Editing a minibinder against an Aeromonas DUF2513 protein

The binder covers a surface of the target where exposed leucines and a phenylalanine lie among serines, threonines and acidic side chains. The target is a DUF2513 domain-containing protein from Aeromonas, and the 93-residue minibinder meets it with a sheet and adjoining loops.

Target sequence: MKRDWDIIRELLIQIESLENPDEGLSLDGFDCPDEKTAAVISYHMDLLIQRGFVKGSLLSTTFGSSVDSPTDFLVHSLTWSGHEFLDAIRSDTIWNKTKEILASKSVDLSFEAIKAVAPMAMNLVLGATGFS

Starting binder: GNIRVTEYEEGFILIEAVETKEFKGEEYEIPINIFIFPKSNIVVVKIALKKKDKNGKLRFKPDKILEEVYKIEDIDEEKIEEKIEELAKELLQ

In silico complex, binder last:
């Protein structure tokens, strides 16, 4: 499965918005009509935990699944690094401009590429609105 | 039915069980998750209602989910069992 950076951004936003981080967020907090949708969320959450952007655990079982699949999780909050990454791309306008710049250069999305380009995207957006 | 207890490196305990109920000629599974967070002094009880499809296979998406949170000192095994029965009845309404 390939990383979907729109999903990654949406997950970070949702985790930041948690009112009760001690209780956490699992697959049951998402609208997953089927196993495929849940598998996509699980895959990206696992990557975010591995990268150190999200504080949480992978669970050995899946709530409401007789086959313990896809892998469930319990996540609580963003790490400092997770917050810094999200701060760079939270704006829809800046995020879309960041993707446009990288696509125009035929550069694949990565944490490093996004973080390197997002300040340029912000400057271009601010210049277009008269905030140079 | 079966009870599974897992301790996670993060420091919480997860207790899992699944009950089967028949209601109005339909068979349901009722999965139960009990999270015990000693550091935060809370217990989270999640209970769901899942219908079986025509092949006897569970649907992925639960029809209903209920969640309740307690302080550890306010709850014990007997009270949790009573609360699970209450939530299961509420789910079947």
């Amino acid at each position: 499965m390939k990383r979907d950076w729109d999903i990654i951004r949406e997950l970070l936003i949702q985790i930041e918005s948690l009112e009760n981080p001690d209780e956490g967020l699992s697959l049951d907090g998402f609208d997953c009509p089927d196993e495929k949708t849940a598998a996509v969320i699980s895959y990206h959450m696992d990557l975010l935990i591995q990268r150190g952007f999200v504080k949480g655990s992978l669970l050995s079982t899946t709530f409401g699944s007789s086959v313990d699949s896809p892998t469930d999780f319990l996540v609580h909050s963003l790490t400092w690094s997770g917050h810094e990454f999200l701060d760079a791309i939270r704006s829809d306008t800046i995020w879309n401009k960041t993707k446009e710049i990288l696509a125009s250069k035929s550069v694949d999305l990565s944490f490093e590429a996004i973080k390197a380009v997002a300040p340029m995207a912000m400057n271009l957006v601010l210049g277009a609105t008269g905030f140079s | 039915g079966n009870i599974r207890v897992t301790e996670y490196e993060e420091g919480f305990i997860l207790i899992e069980a699944v009950e089967t109920k028949e209601f109005k000629g339909e068979e349901y599974e009722i999965p139960i998750n009990i999270f015990i967070f000693p550091k935060s002094n809370i217990v989270v009880v999640k209970i769901a209602l899942k219908k079986k499809d025509k092949n006897g296979k569970l649907r992925f998406k639960p029809d209903k989910i209920l969640e309740e949170v307690y302080k550890i000192e306010d709850i014990d095994e007997e009270k949790i069992e009573e609360k699970i029965e209450e939530l299961a009845k509420e789910l079947l309404q």

All structures and effects here come from comparing computed models of the complex, and none is measured. Each candidate is compared with the working design, the best so far. Edits are always to the binder, and target residues are marked as such.

1. Do asparagine in place of Glu16, glutamine in place of Asn33 and leucine in place of Ile42 reduce affinity? Prediction: no, affinity seems to increase. Asn16, on the second strand, keeps the hydrogen bond to target Thr61 without putting a negative charge near target Asp68, which plausibly helps. Gln33 still rests on target Phe63, Leu42 only grazes target Asp22, and binder Leu14 now meets target Leu59. All three edits enter the working design.

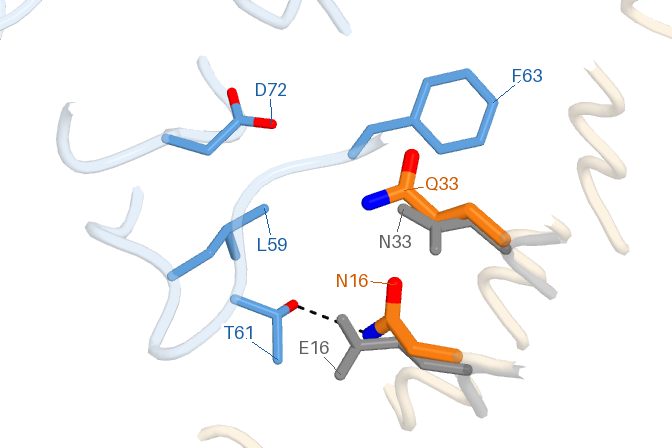
Asn16 and Gln33 near target Leu59, Thr61 and Phe63, with old side chains gray, new ones orange and target residues blue. In every panel, a dashed line is a polar contact in that particular model; a bond that most other predictions lack is treated as absent in the text.

2. Are tyrosine in place of Pro31 and lysine in place of Phe60 tolerated without loss of affinity? Prediction: yes, with affinity about unchanged. Tyr31 trades target Phe63 for Ser65 while keeping Gly64. Lys60, in a loop, gives up the ring's contacts with target Asp34, Glu35 and Ala38, so either these are dispensable or the tyrosine compensates. Neither edit is kept.

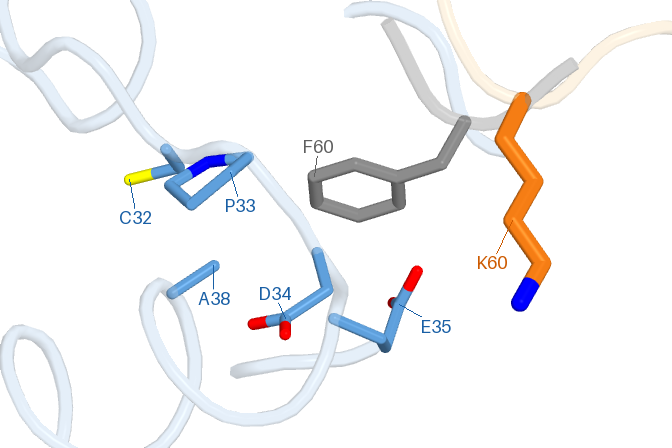
Lysine in place of Phe60 near target Asp34, Glu35 and Ala38.

3. Can a candidate with lysine in place of both Phe35 and Phe60 out-bind the working design? Prediction: no, it falls far short, and no reliable complex emerges. Phe35, on the third strand, normally covers target Leu59 and Leu74. Since Lys60 is tolerated in candidate 2, the likelier culprit is a charge on this hydrophobic patch.

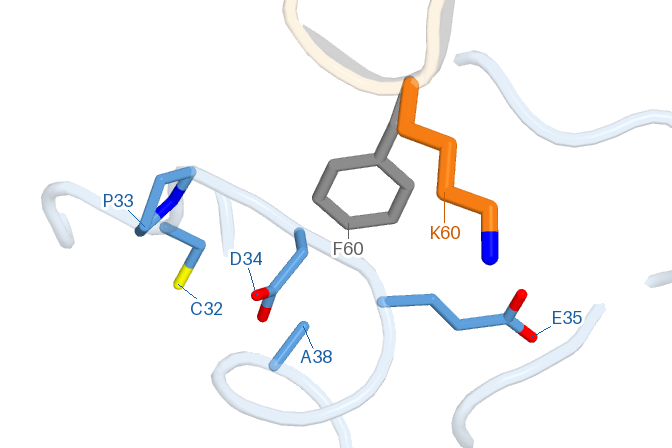
Lysine in place of Phe60, laid onto the earlier design's pose, near target Asp34, Glu35 and Ala38.

4. Do lysine in place of Ser40 and valine in place of Leu58 weaken binding? Prediction: no, affinity seems to rise. Where the short loop serine hardly reaches target Asp22, Lys40 lies against it, forms a salt bridge and hydrogen-bonds to its backbone. Position 58 makes no lasting contact either way, so the lysine is the likelier contributor. Both edits join the working design.

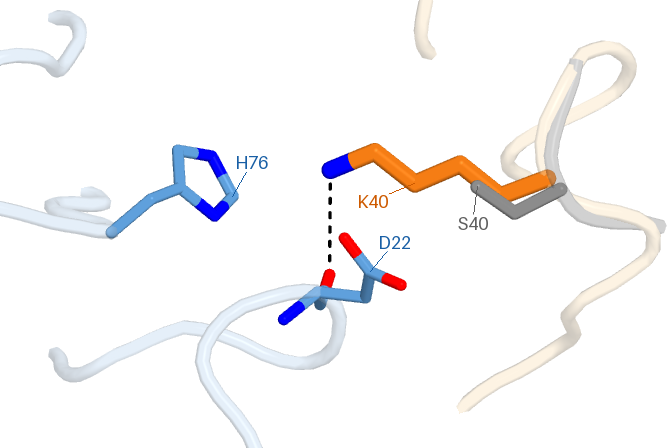
Lysine in place of Ser40 near target Asp22 and His76.

5. Is isoleucine in place of both Thr6 and Phe12 tolerated? Prediction: no, affinity is lost. Position 6 stays marginal, but Ile12 loses the ring's hold on target Ser57, Leu59 and Leu74, and nearby binder Glu10 loses its hydrogen bonds. The smaller, branched side chain probably cannot span this patch.

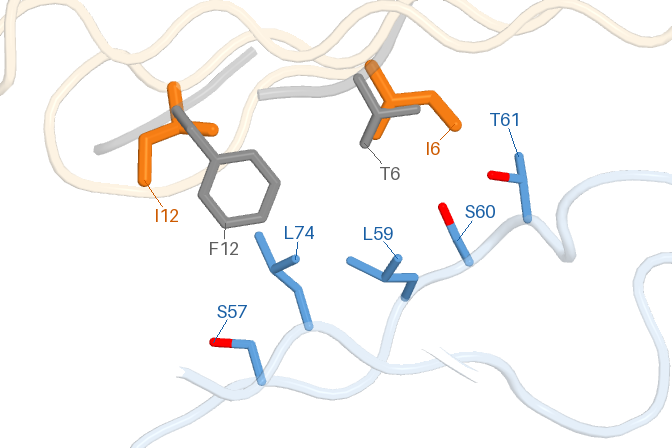
Ile6 and Ile12 near target Ser57, Leu59, Ser60 and Leu74.

6. Can lysine in place of Phe35 and Phe60, with tryptophan in place of Lys50, out-bind the working design? Prediction: no, it falls far short, with no dependable placement on the target. Lys50 normally hydrogen-bonds to the backbone of target Gly64. The lysine pair already fares this badly in candidate 3, so little can be said about tryptophan.

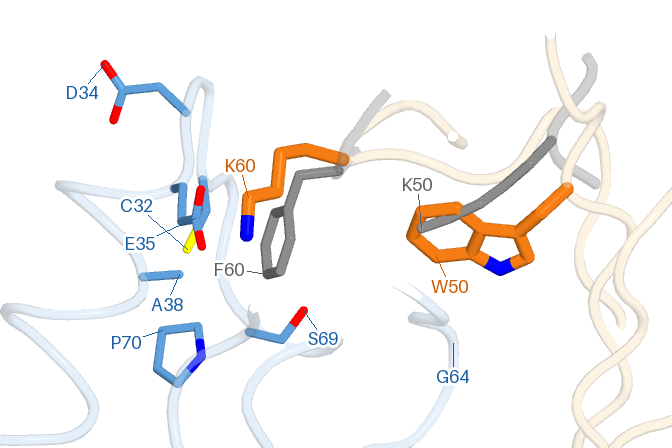
Lys60 and Trp50 near target Glu35, Ala38, Gly64 and Pro70.

7. Do histidine in place of Asn16 and alanine in place of Phe60 reduce affinity? Prediction: yes, affinity seems to drop sharply. His16 loses the hydrogen bond to target Thr61, Ala60 only skims target Glu35 and Ala38, and binder Arg4 loses its salt bridge to target Asp68. Given candidate 2, the missing ring may not be the whole explanation.

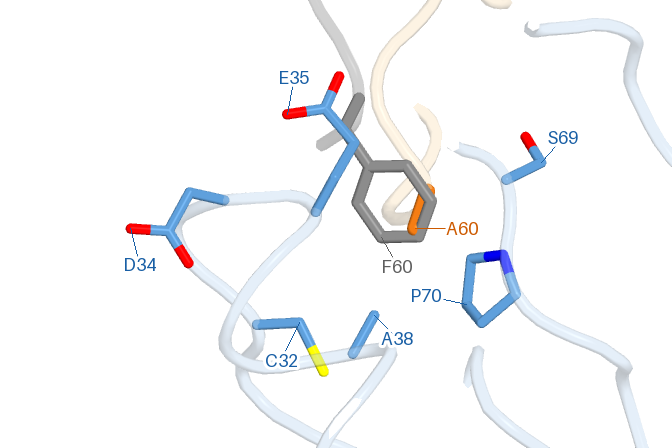
Alanine in place of Phe60 near target Asp34, Glu35, Ala38 and Pro70.

8. Are phenylalanine in place of Glu10 and valine in place of Ile47 tolerated? Prediction: no, much affinity is lost. The loop glutamate hydrogen-bonds to target Ser57 and His76, whereas the ring cannot and rests on target Gly56 instead. Position 47 has only a faint contact to lose, which suggests that the polar bonds matter more.

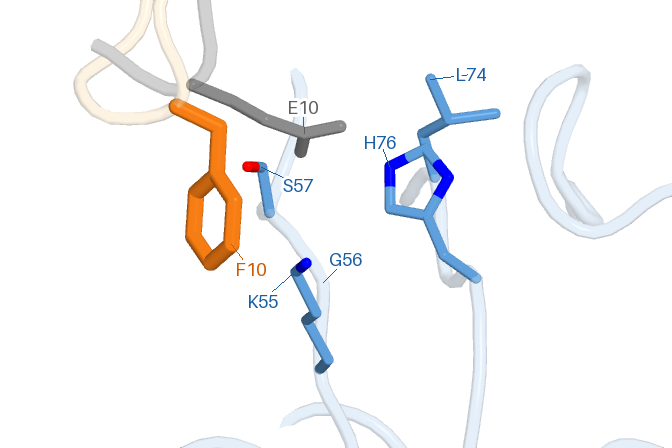
Phenylalanine in place of Glu10 near target Gly56, Ser57 and His76.

9. Can aspartate in place of Glu10, histidine in place of Leu14 and glutamine in place of Phe37 out-bind the working design? Prediction: no, it falls well behind. Asp10 keeps the charge but loses its target contacts, apparently lacking the reach. Gln37 leaves target Leu74 to hydrogen-bond with target His76, and His14 adds a bond to target Thr61. These new bonds seem not to repay the losses.

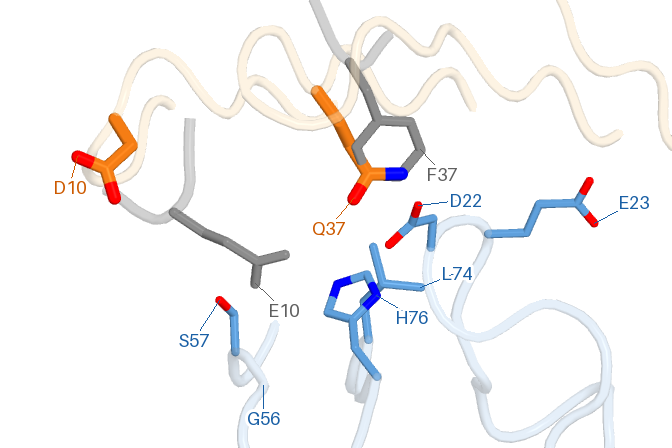
Gln37 and Asp10 near target Ser57, Leu74 and His76.

10. Do glutamate in place of Gln33, leucine in place of Phe37 and glutamine in place of Lys40 lower affinity? Prediction: no, affinity seems steady. Glu33 stays on target Phe63 but brings a like charge near target Asp72. Leu37 only brushes target Leu74, and Gln40 touches target Asp22 without a salt bridge. The contacts do not explain the tie, and the working design stands.

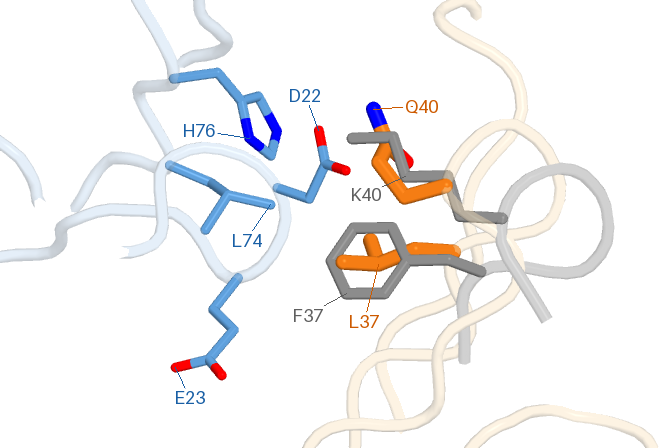
Leu37 and Gln40 near target Asp22, Glu23 and Leu74.

11. Are glutamine in place of Asn16, alanine in place of Val69 and phenylalanine in place of Leu92 tolerated? Prediction: no, affinity declines. Gln16 still bonds to target Thr61, Ala69 still touches target Glu23, and helix position 92 has no stable target contact. Binder Leu14 slips off target Leu59 and Lys40 loses its backbone bond, but other contacts form, leaving the cause unclear.

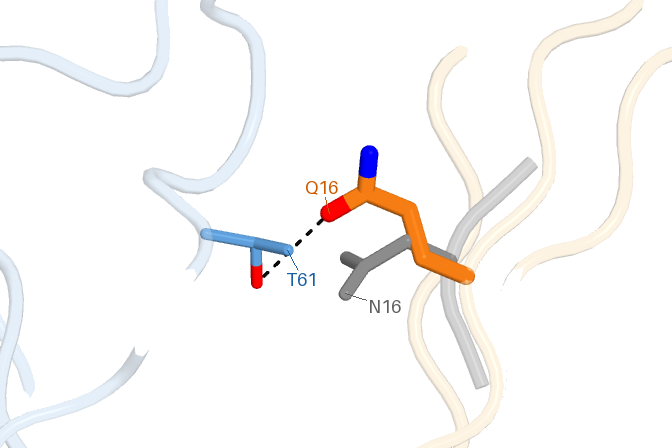
Glutamine in place of Asn16 near target Thr61.

12. Can tyrosine in place of both Phe37 and Lys40 out-bind the working design? Prediction: no, it falls far short, and the binder's position becomes uncertain. Phe37 normally lies on target Leu74, and Lys40 pairs with target Asp22. Both positions accept smaller residues in candidate 10, so crowding is a possible cause.

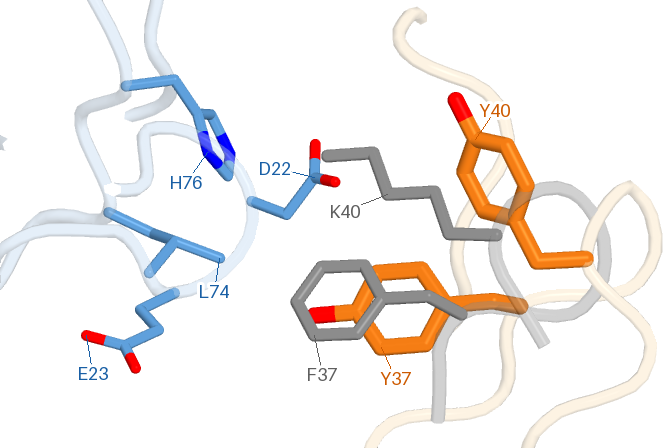
Tyr37 and Tyr40 near target Asp22, Glu23, Leu74 and His76.

13. Do histidine in place of Arg4 and serine in place of Leu42 reduce affinity? Prediction: yes, affinity seems to fall steeply. On the first strand, Arg4 lies against target Thr61 and forms a salt bridge with target Asp68. Histidine, shorter and mostly uncharged, does neither. Ser42 also loses contact with target Asp22, so both edits may contribute.

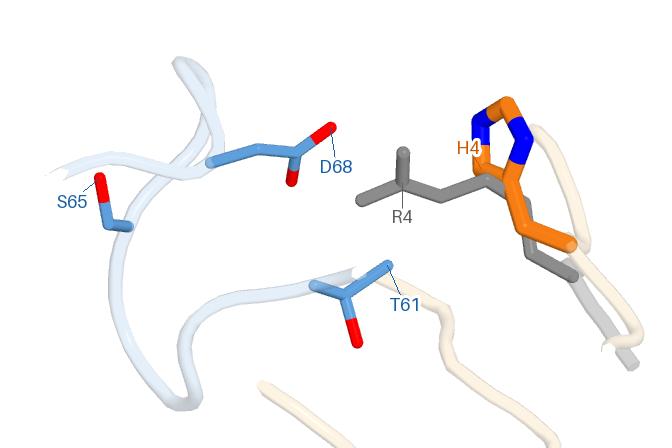
Histidine in place of Arg4 near target Thr61, Ser65 and Asp68.

14. Are serine in place of Lys40 and lysine in place of Glu67 tolerated? Prediction: yes, with affinity much the same. Ser40 lets go of target Asp22, while Lys67, on the fifth strand, turns a repulsion with target Glu23 into a salt bridge. The two effects may cancel, and neither edit is kept.

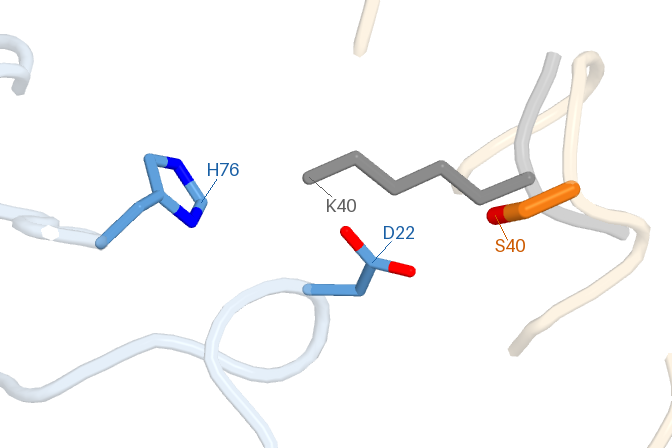
Serine in place of Lys40 near target Asp22 and His76.

15. Can glutamate in place of Asn16 and arginine in place of Lys46 out-bind the working design? Prediction: no, it trails badly. Arg46 keeps the salt bridge to target Asp28 but no longer packs against that residue. Glu16 still bonds to target Thr61, yet it returns an acid to the region of target Asp68, whose bridge with binder Arg4 disappears. Either edit could be responsible.

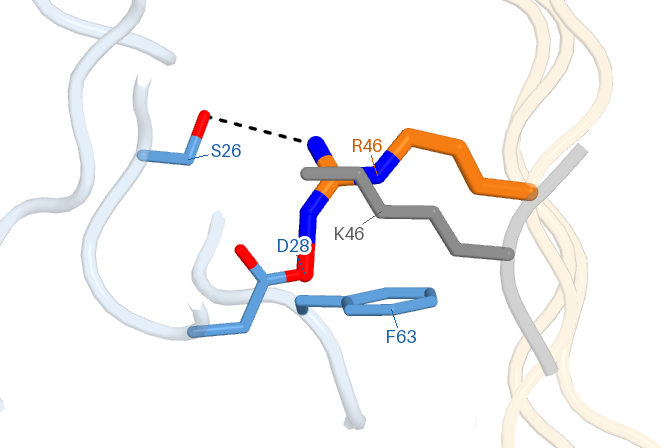
Arginine in place of Lys46 near target Ser26, Asp28 and Phe63.

16. Do glutamine in place of Glu10, alanine in place of Val44 and leucine in place of Ala48 weaken binding? Prediction: yes, severely, and the model finds no convincing complex. Glu10 normally bonds to target Ser57 and His76, while on the fourth strand Val44 touches target Glu23 and Ala48 meets target Phe63. Lost charge, lost packing and added bulk are all possible causes.

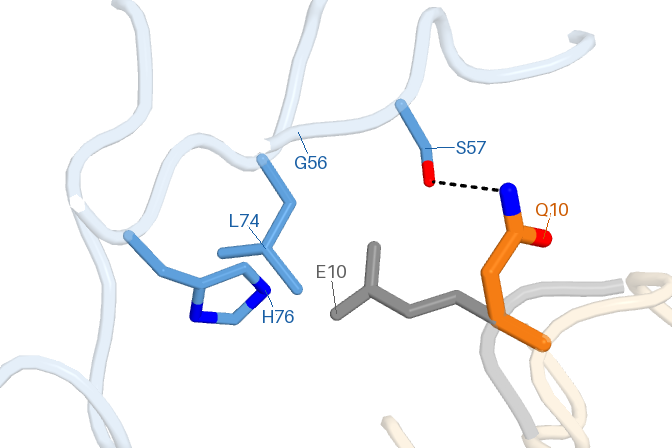
Glutamine in place of Glu10 near target Ser57, Leu74 and His76.

17. Are leucine in place of Tyr8, tryptophan in place of Pro31 and isoleucine in place of Phe60 tolerated? Prediction: no, affinity drops heavily, and no trustworthy arrangement emerges. Tyr8 normally covers target Leu59 and hydrogen-bonds to target Ser60, and leucine has no hydroxyl to offer. Positions 31 and 60 accept other changes in candidate 2, making Leu8 a suspect, though it is not tested alone.

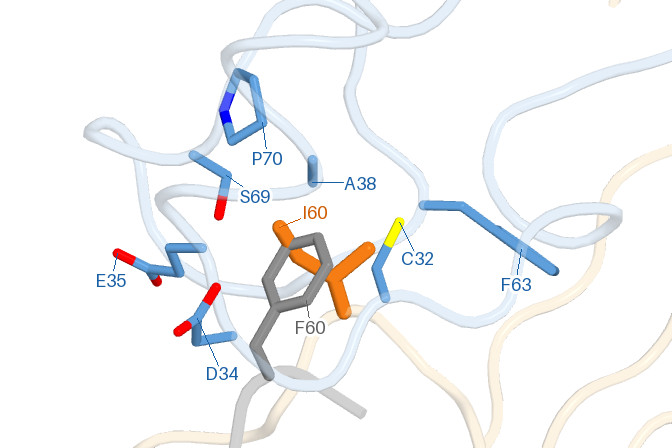
Isoleucine in place of Phe60 near target Asp34, Glu35, Ala38 and Pro70.

18. Can tyrosine in place of Ile32, phenylalanine in place of Gln33 and histidine in place of Leu42 out-bind the working design? Prediction: no, it falls short. Phe33 spreads over target Thr61, Thr62 and Phe63, Tyr32 stays marginal, and His42 keeps touching target Asp22. However, binder Leu14 leaves target Leu59 and binder Pro31 leaves target Phe63, so the larger ring may displace useful packing.

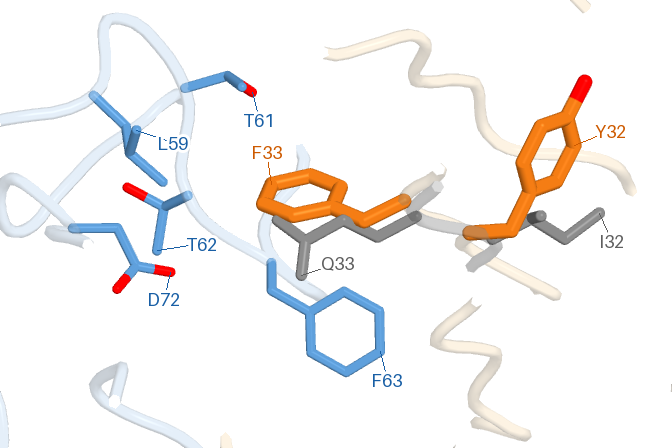
Phe33 and Tyr32 near target Thr61, Thr62 and Phe63.

The best design overall is candidate 4, which carries Asn16, Gln33, Lys40, Leu42 and Val58. It is predicted to bind far better than the start, with a confidently modelled interface.

Final binder: GNIRVTEYEEGFILINAVETKEFKGEEYEIPIQIFIFPKKNLVVVKIALKKKDKNGKVRFKPDKILEEVYKIEDIDEEKIEEKIEELAKELLQ

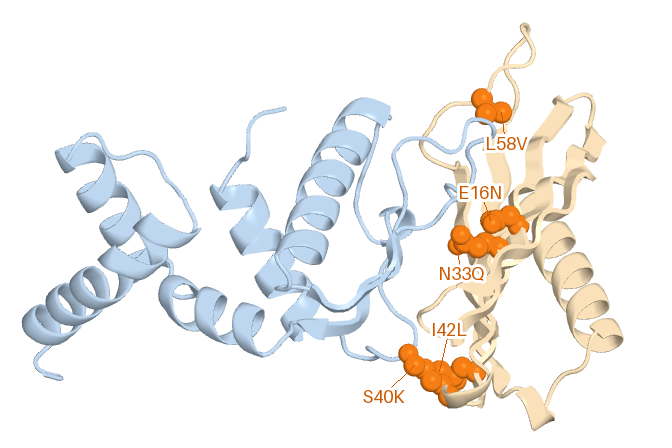
The whole final complex, with the target pale blue, the binder pale orange and side chains that differ from the start as orange spheres.

Since every candidate combines edits, lessons about single positions are inferences. The predictions favor a hydrophobic center over target Leu59 and Leu74, with rings at binder positions 8, 12 and 35 and support from Leu14 and Phe37. Around it, they favor polar side chains with the right reach: Glu10 for target Ser57 and His76, Tyr8 for target Ser60, and neutral Asn16 for target Thr61.

Along the acidic rim, they favor binder Arg4 opposite target Asp68 and Lys46 opposite target Asp28. Binder Lys40 suits target Asp22, although candidates can tie without it, and binder Phe60 is likewise replaceable in one setting.

The predictions argue against placing charge on the leucine patch, shrinking Phe12, replacing Glu10, returning an acid to position 16, or putting tyrosines at both 37 and 40. Added bulk around target Phe63 brings no predicted gain.